Side-chain substitutions in a minibinder against single-stranded DNA-binding protein

Target, single-stranded DNA-binding protein: MINTTVFTGRVTKALEVRQTSNGKSVGSVNLAVNRNFKNQDGNYDADFPMLQFWGKMADNFAKYTSKGSLVGIEGRLQTRNYEDKNGNRVYVTEIVVNNFTLLDSKNNNNQSNNSNPFENPSAPTNNTGEPEISDDDLPF

Starting binder, 65 residues: SRAEAIRRLDRIEDRLMRELYALSDQINRLIEEGGDPDEIVRLMRRYNAVHEAFKRAYEAEEALQ

This is the structural model for those sequences.
């Protein structure tokens, strides 16, 4: 049976990677995927699939992306559902990521004619600002 | 100000994402332990609601930029 999903979109928050009890890395983040057609109001709606990353994929994604990164995602749809005692069923849908591609321009990676074939860290990730403010600073 | 509103929305987004992580872990743990189906469904509904709130906060922030 075929189960493949492909998206291009922007990372909505930096991926937070955590460890399971077995020591496996795991992380989840929404991707903002704009639709390529307008709604009745003339606006483009967006979809926010929840991506799930495991193991080295999670570590690598967190290393090379941050909020706003443009990425290509290939993965599979996974739907969890549960029924309560009254027979009401609820669904949660996630995308288990198999592969990702950075689609942002990187000056150092595109440095002309310098053929440094090794994984030169020119595709580095974050290191930008620390969290600025705690929730205690929100007035509302 | 516009900049203050953007920072406020970004903090709300951070809080909502952390809640999604916590809910996901709780749901997974209860499913593995064979927990109460009513509680699992309640947490999954909360997960979906928090996910929608994140979407709205993100879209509001994008509109200010």
């Amino acid at each position: 049976m075929i189960n493949t999903t492909v998206f291009t979109g922007r990372v909505t928050k930096a991926l937070e990677v955590r460890q399971t009890s077995n020591g496996k890395s795991v992380g989840s983040v929404n991707l903002a995927v704009n639709r390529n057609f307008k709604n009745q109001d003339g606006n483009y709606d967006a979809d926010f699939p929840m991506l799930q990353f495991w193991g080295k994929m999670a570590d690598n994604f967190a290393k090379y992306t941050s909020k706003g990164s443009l990425v290509g995602i290939e993965g599979r749809l996974q739907t969890r559902n549960y029924e309560d005692k009254n027979g009401n069923r609820v669904y949660v849908t996630e995308i288990v990521v198999n592969n990702f591609t950075l689609l942002d321009s990187k000056n150092n990676n595109n440095q002309s004619n310098n053929s440094n074939p090794f994984e030169n860290p020119s595709a580095p990730t974050n290191n930008t600002g620390e969290p600025e403010i705690s929730d205690d600073d929100l007035p509302f | 100000s516009r900049a203050e509103a953007i920072r406020r929305l970004d903090r709300i987004e951070d809080r909502l994402m952390r809640e999604l992580y916590a809910l996901s872990d709780q749901i997974n743990r209860l499913i593995e332990e064979g927990g109460d189906p009513d509680e699992i469904v309640r947490l999954m509904r909360r997960y979906n609601a928090v996910h929608e709130a994140f979407k709205r906060a993100y879209e509001a922030e994008e509109a200010l930029q």

The binder laid two helices across the target's strands and loops. At one end, its acidic residues met target K13 and K67, while its F54 and Y58 covered a patch around target T12, A32 and F48. In the middle, binder Y21 and H51 made hydrogen bonds around target E16, S28 and N30. At the other end, nonpolar binder residues rested against target Y82, V90 and V92.

All structures and binding changes described here were computed, not measured. Each candidate was made from, and compared with, the best binder so far, called the reference.

1. The first candidate carried R8M+F54Y. Binder R8 had no persistent contact, whereas F54 lay against target T12, K13 and N30. For this variant, the predicted affinity declined, and the starting design remained the reference. No reliable bound arrangement emerged. The added hydroxyl may have fitted poorly at position 54, but its effect could not be separated from that of R8M.

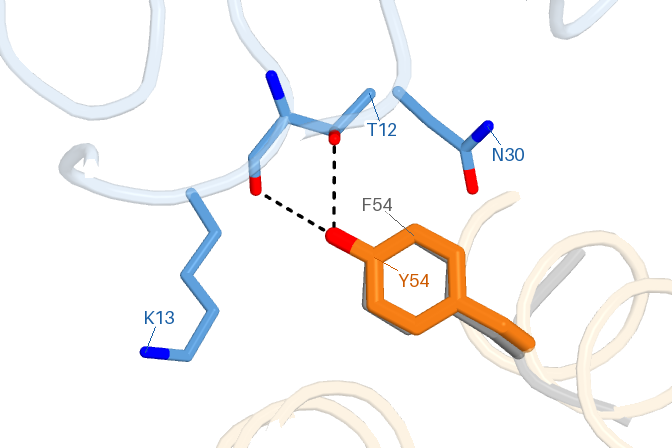
F54Y beside target T12, K13 and N30, with the old side chain in gray, the new one in orange and target residues in blue. Only one of the repeated predictions is pictured each time, with dashes for its possible hydrogen bonds; the text counts only contacts that most of the models share.

2. E13D shortened a glutamate that lay against target K13 and formed salt bridges with K13 and K67. The change hurt predicted binding and was dropped. Aspartate still touched K13 but bridged to neither lysine. Since the charge was the same, the likely cause was the reach lost with one methylene group.

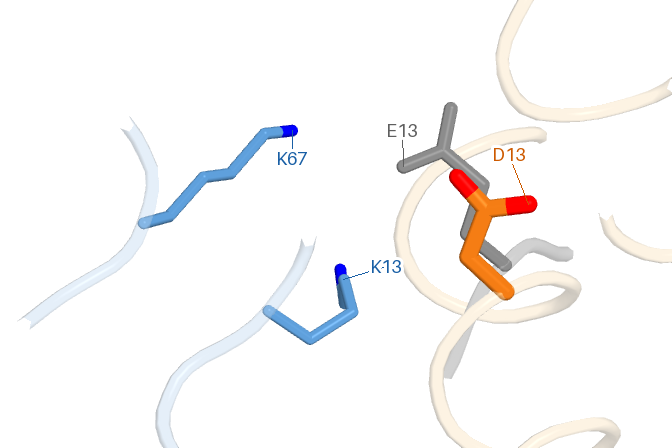
E13D with target K13 and K67.

3. S24L replaced a serine in the first helix that had no regular partner on the target. The modelled interface was plausibly more stable, and this candidate became the reference. Leucine only grazed target S28, Q52, R80 and E94, but binder M17 gained packing against target V29, and binder M44 against target R80. The larger side chain may have filled spare room, and leucine also favors a helix more than serine does.

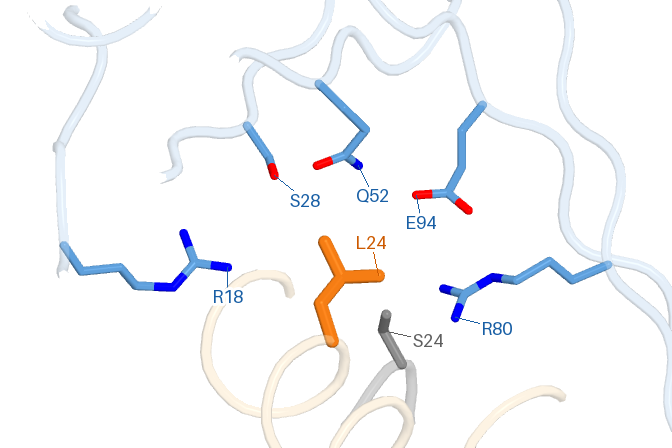
S24L among target R18, S28, Q52, R80 and E94.

4. L20Q put a polar amide in place of a leucine that rested on target M50. With it in the sequence, predicted affinity was much higher, and the reference now carried S24L+L20Q. Glutamine kept the M50 contact and added a hydrogen bond to target N30. Binder Y21 also gained a hydrogen bond to target E16, although binder M44 left target R80. Glutamine probably suited this site because its methylenes could pack while its tip satisfied a polar neighbor.

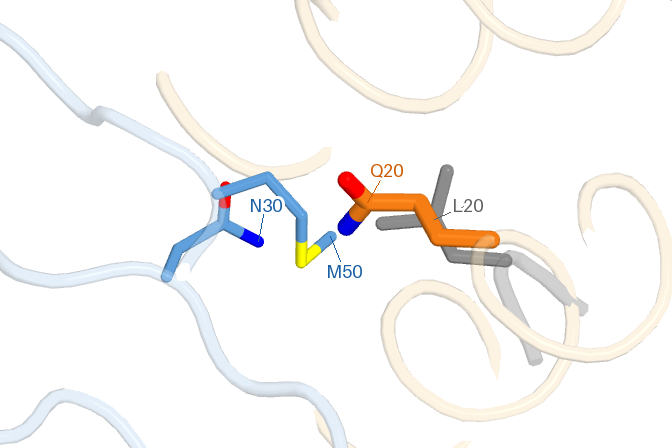
L20Q with target N30 and M50.

5. N28Y+Y47L changed an asparagine hydrogen-bonded to target R80 and a tyrosine lying against target M50 and V92. Computed affinity declined, and the pair was set aside. Binder L47 kept both partners, while Y28 packed against target R80 and E94 and hydrogen-bonded to E94 instead. Binder Y21 lost its bond to target E16, and binder D25 its salt bridge to target R18. These losses may have outweighed the new packing, though neither substitution was tested alone.

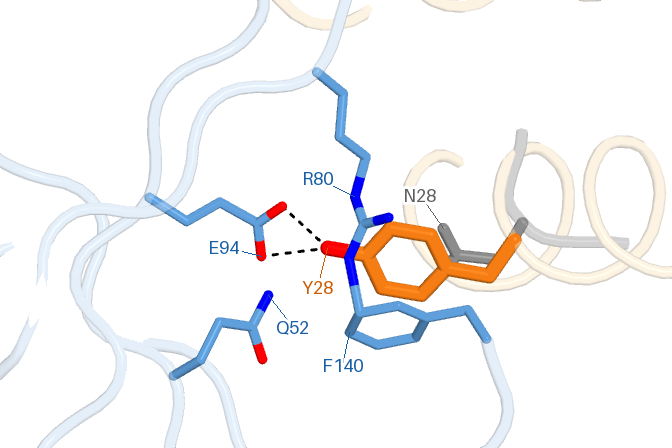
N28Y with target Q52, R80, E94 and F140.

6. R18K exchanged one basic residue for another where the binder's arginine both touched target E16 and formed a salt bridge with it. The change was about neutral for predicted binding, so the reference stood. Lysine kept the salt bridge without the packing, which suggested that charge mattered more here than shape.

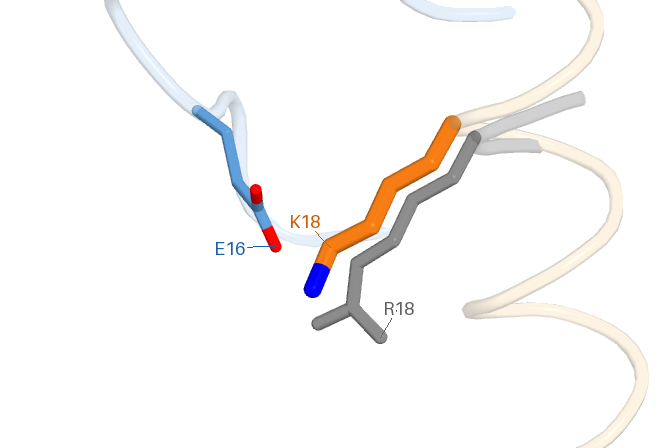
R18K with target E16.

7. I27Q+Y58L altered an isoleucine that just brushed target R80 and a tyrosine that covered target T12, A32 and F48. The modelled interface was plausibly far less stable, and neither substitution was kept. The binder could not be placed with confidence. Loss of the broad aromatic ring was a reasonable suspect, but I27Q could also have contributed.

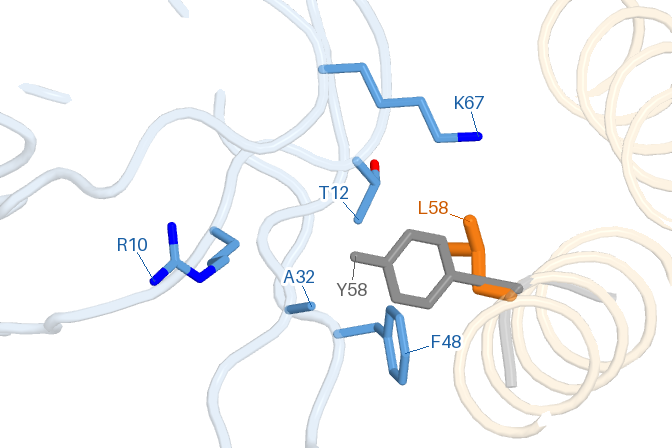
Y58L, with the variant laid onto the earlier design's pose, near target R10, T12, A32, F48 and K67.

8. E13D was made again, now in the reference carrying S24L+L20Q, where the glutamate still bridged target K13 and K67. Expected affinity was much lower, and glutamate stayed. This time aspartate held no lasting contact, and the links from binder Y21 to target E16 and from binder F54 to target K13 also disappeared. The shorter side chain apparently unsettled more of the interface in this background.

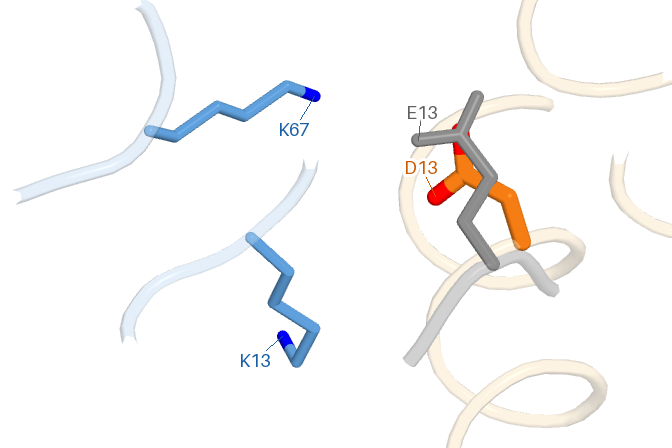
E13D beside target K13 and K67.

9. Q20L+K55W restored leucine where glutamine contacted target N30 and M50, and replaced a lysine lying against target F48. For this variant, predicted affinity fell steeply, and the reference was retained. There was no dependable model of the complex to inspect. Reversing L20Q probably accounted for at least part of the loss, leaving the effect of tryptophan unknown.

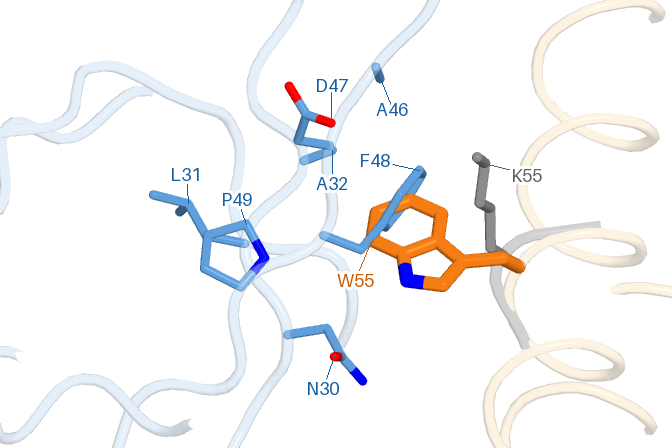
K55W, with the variant laid onto the earlier design's pose, near target residues including N30, A32, A46 and F48.

10. E13D+E61V changed two glutamates that formed salt bridges with target K67, the first also pairing with target K13. The combination greatly hurt computed binding and was discarded. Binder D13 scarcely reached K13, and V61 had no stable partner. Target K13 also lost its backbone hydrogen bond with binder D10 and its packing with binder F54. A weakened charge network was the likely cause, but E13D alone had already been very costly, so the share due to E61V was unclear.

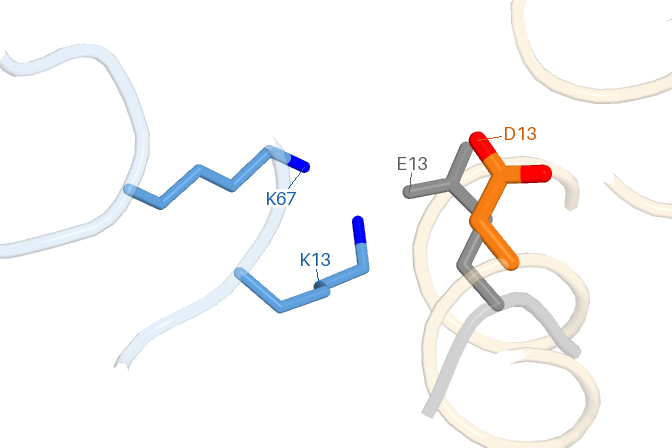
E13D shown with target lysines K13 and K67.

11. Q20F placed an aromatic ring where glutamine bonded to target N30 and touched target M50. The predicted interface was plausibly less stable, and glutamine was kept. Phenylalanine packed against M50 but could not make the hydrogen bond, and binder R18 and Y21 lost their polar links to target E16. Gains elsewhere, including a salt bridge from binder D36 to target K85, apparently did not compensate.

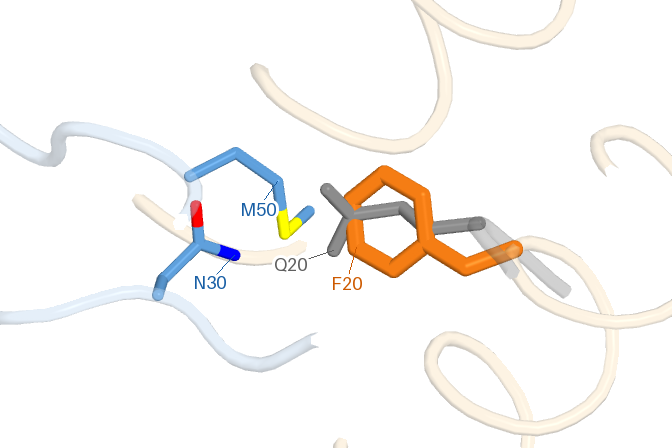
Q20F with target N30 and M50.

12. R42A trimmed an arginine in the second helix that made no sustained contact with the target. With alanine in place, predicted affinity was essentially unchanged, and the substitution was not adopted. Alanine made no such contact either, as would be expected of a position outside the interface.

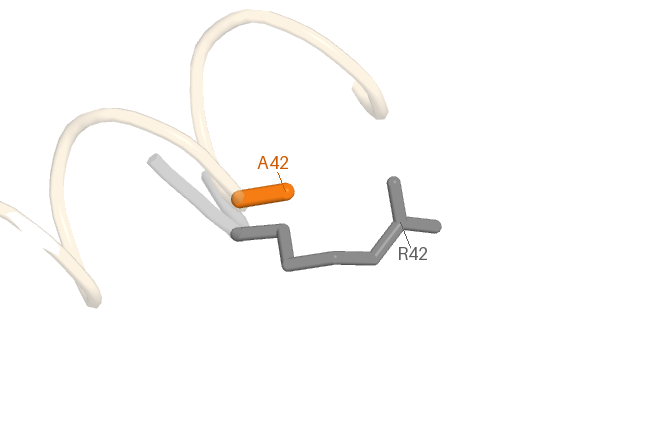
R42A, with no target residue close enough to be drawn.

13. Q20M replaced the glutamine at target N30 and M50 with a flexible, nonpolar side chain of similar size. Modelled affinity declined sharply, leaving the reference as it was. Methionine kept the M50 packing but not the N30 bond, and binder Y21 traded its bond to target E16 for one to the backbone of target S28. Leucine, phenylalanine and methionine had all reached M50, so glutamine's advantage probably lay in its amide.

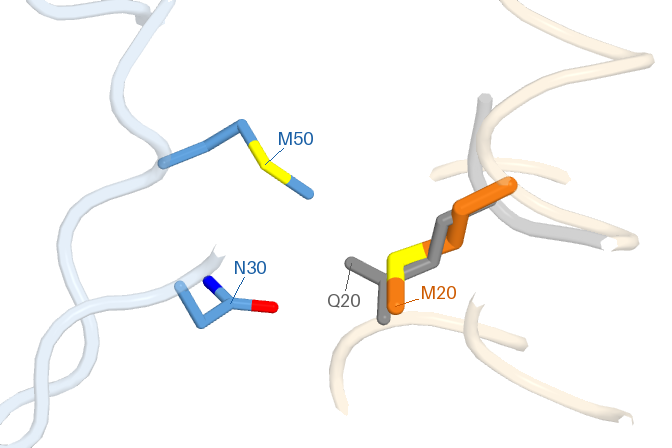
Q20M with target N30 and M50.

14. K55E reversed the charge of the lysine that rested on target F48. The change badly hurt predicted binding and was rejected. Glutamate found no steady partner and the binder shifted, parting its D38 from packing with target K85 and its Y47 from target M50. Lysine's long hydrocarbon stem, and perhaps its positive charge, probably suited the aromatic ring better than a carboxylate did.

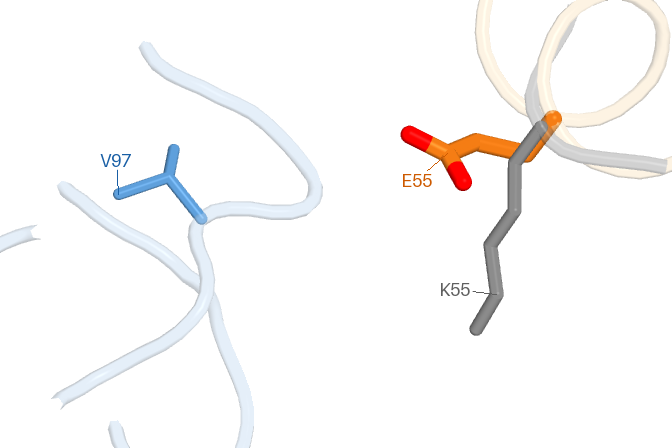
K55E, with the old binder laid onto the new pose and target V97 drawn.

15. Q20N+D38N shortened the glutamine at target N30 and M50 and neutralized an aspartate that held target K85 by packing, a salt bridge and a backbone hydrogen bond. The computed interface was plausibly much less stable, and the pair was dropped. Binder N20 missed N30 and only skimmed M50. Binder N38 touched target D84 and K85 and kept the backbone bond, but lost the salt bridge. An amide at position 20 seemed to need glutamine's length, although the lost charge could also have mattered.

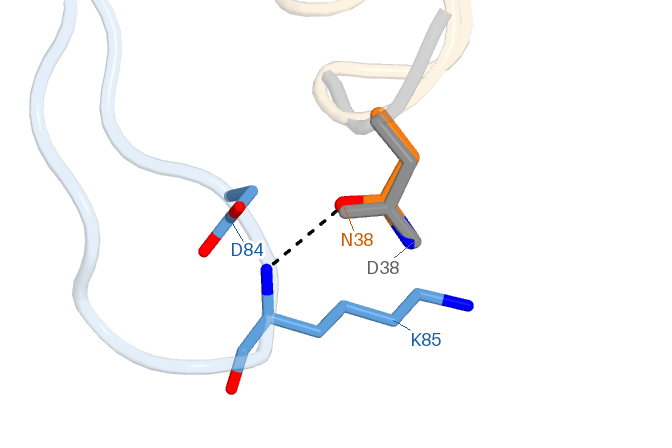
D38N with target D84 and K85.

16. I31E+E62M replaced an isoleucine lying against target Y82 and a glutamate with no consistent contact. With both in the sequence, predicted affinity was higher, and this candidate became the reference. Binder E31 still packed against Y82, hydrogen-bonded to it as well, and formed a salt bridge with target R80. Binder M62 remained unengaged. The contacts pointed to I31E as the likelier source of the gain, but no candidate isolated it.

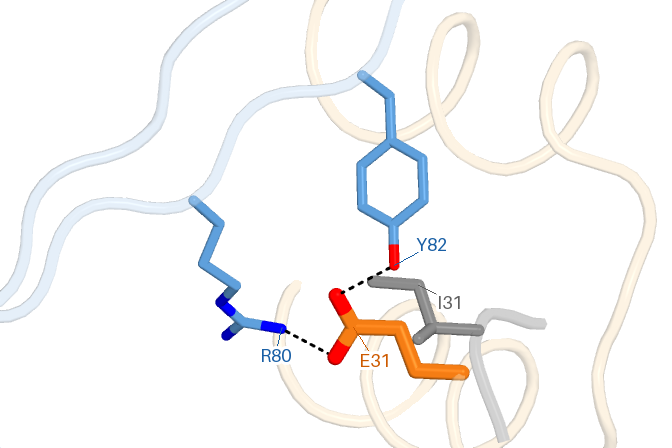
I31E with target R80 and Y82.

17. Y21F+N48F changed a tyrosine that bonded to target E16 and lay against target R18 and S28, along with an asparagine bonded to the backbone of target Y91. For this variant, expected affinity declined greatly, and neither substitution was carried forward. Binder F21 packed against target S28, V29 and M50, and the binder's new F48 against target V90, Y91 and V92. Both hydrogen bonds were gone, and binder M17 lost contact with target V29 and N30. Nonpolar packing appeared to be a poor exchange for polar bonding at one or both positions.

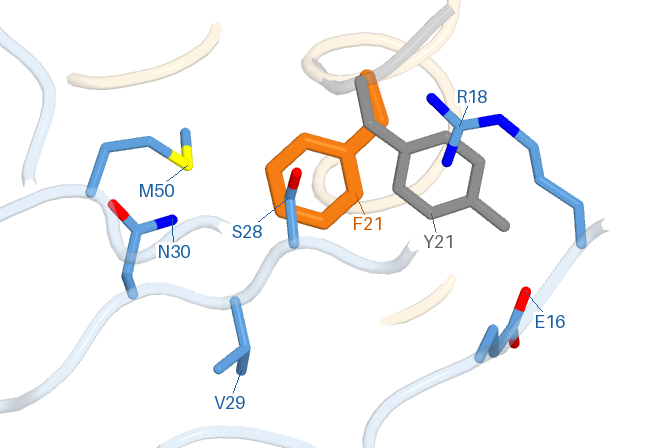
Y21F among target E16, R18, S28, V29, N30 and M50.

18. H51L replaced a histidine that hydrogen-bonded to target N30 and to the backbone of target F48, against which it also packed. The change severely hurt predicted binding, and histidine was retained. Leucine made only glancing contact with either residue, and binder Q20 and M17 lost their hold on N30 as well. Histidine therefore probably supported a network around target N30 in addition to making its own bonds.

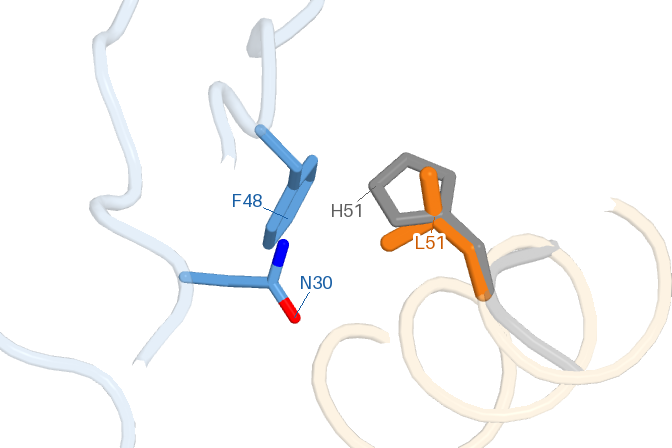
H51L with target N30 and F48.

The best design carried L20Q+S24L+I31E+E62M. Its interface was modelled with confidence, and it was predicted to bind far better than the starting design.

Final binder: SRAEAIRRLDRIEDRLMREQYALLDQINRLEEEGGDPDEIVRLMRRYNAVHEAFKRAYEAEMALQ

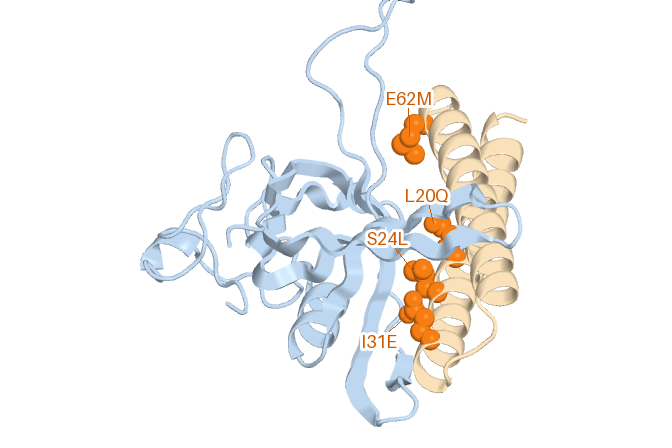
The whole final complex, with the target in pale blue, the binder in pale orange and side chains that differ from the start as orange spheres.

Taken together, the predictions favored a binder with a polar center. Target N30 was best served by glutamine at binder position 20 and histidine at 51, with leucine nearby at 24. Paired substitutions gave less direct support for the hydrogen-bonding side chains of binder Y21, N28 and N48.

Around that center, the predictions favored complementary charges with enough reach: glutamate at binder position 13 for target K13 and K67, either arginine or lysine at 18 for target E16, and probably glutamate at 31 for target R80 and Y82. The patch around target F48 was suited by lysine at 55 and, less certainly, by binder F54 and Y58. Binder I40, V41 and M44 supplied nonpolar packing around target Y82 but were never varied, while position 42 tolerated alanine. The changes to avoid, as modelled, were shortening E13, making position 55 acidic, and exchanging the central hydrogen bonds for hydrophobic contact alone.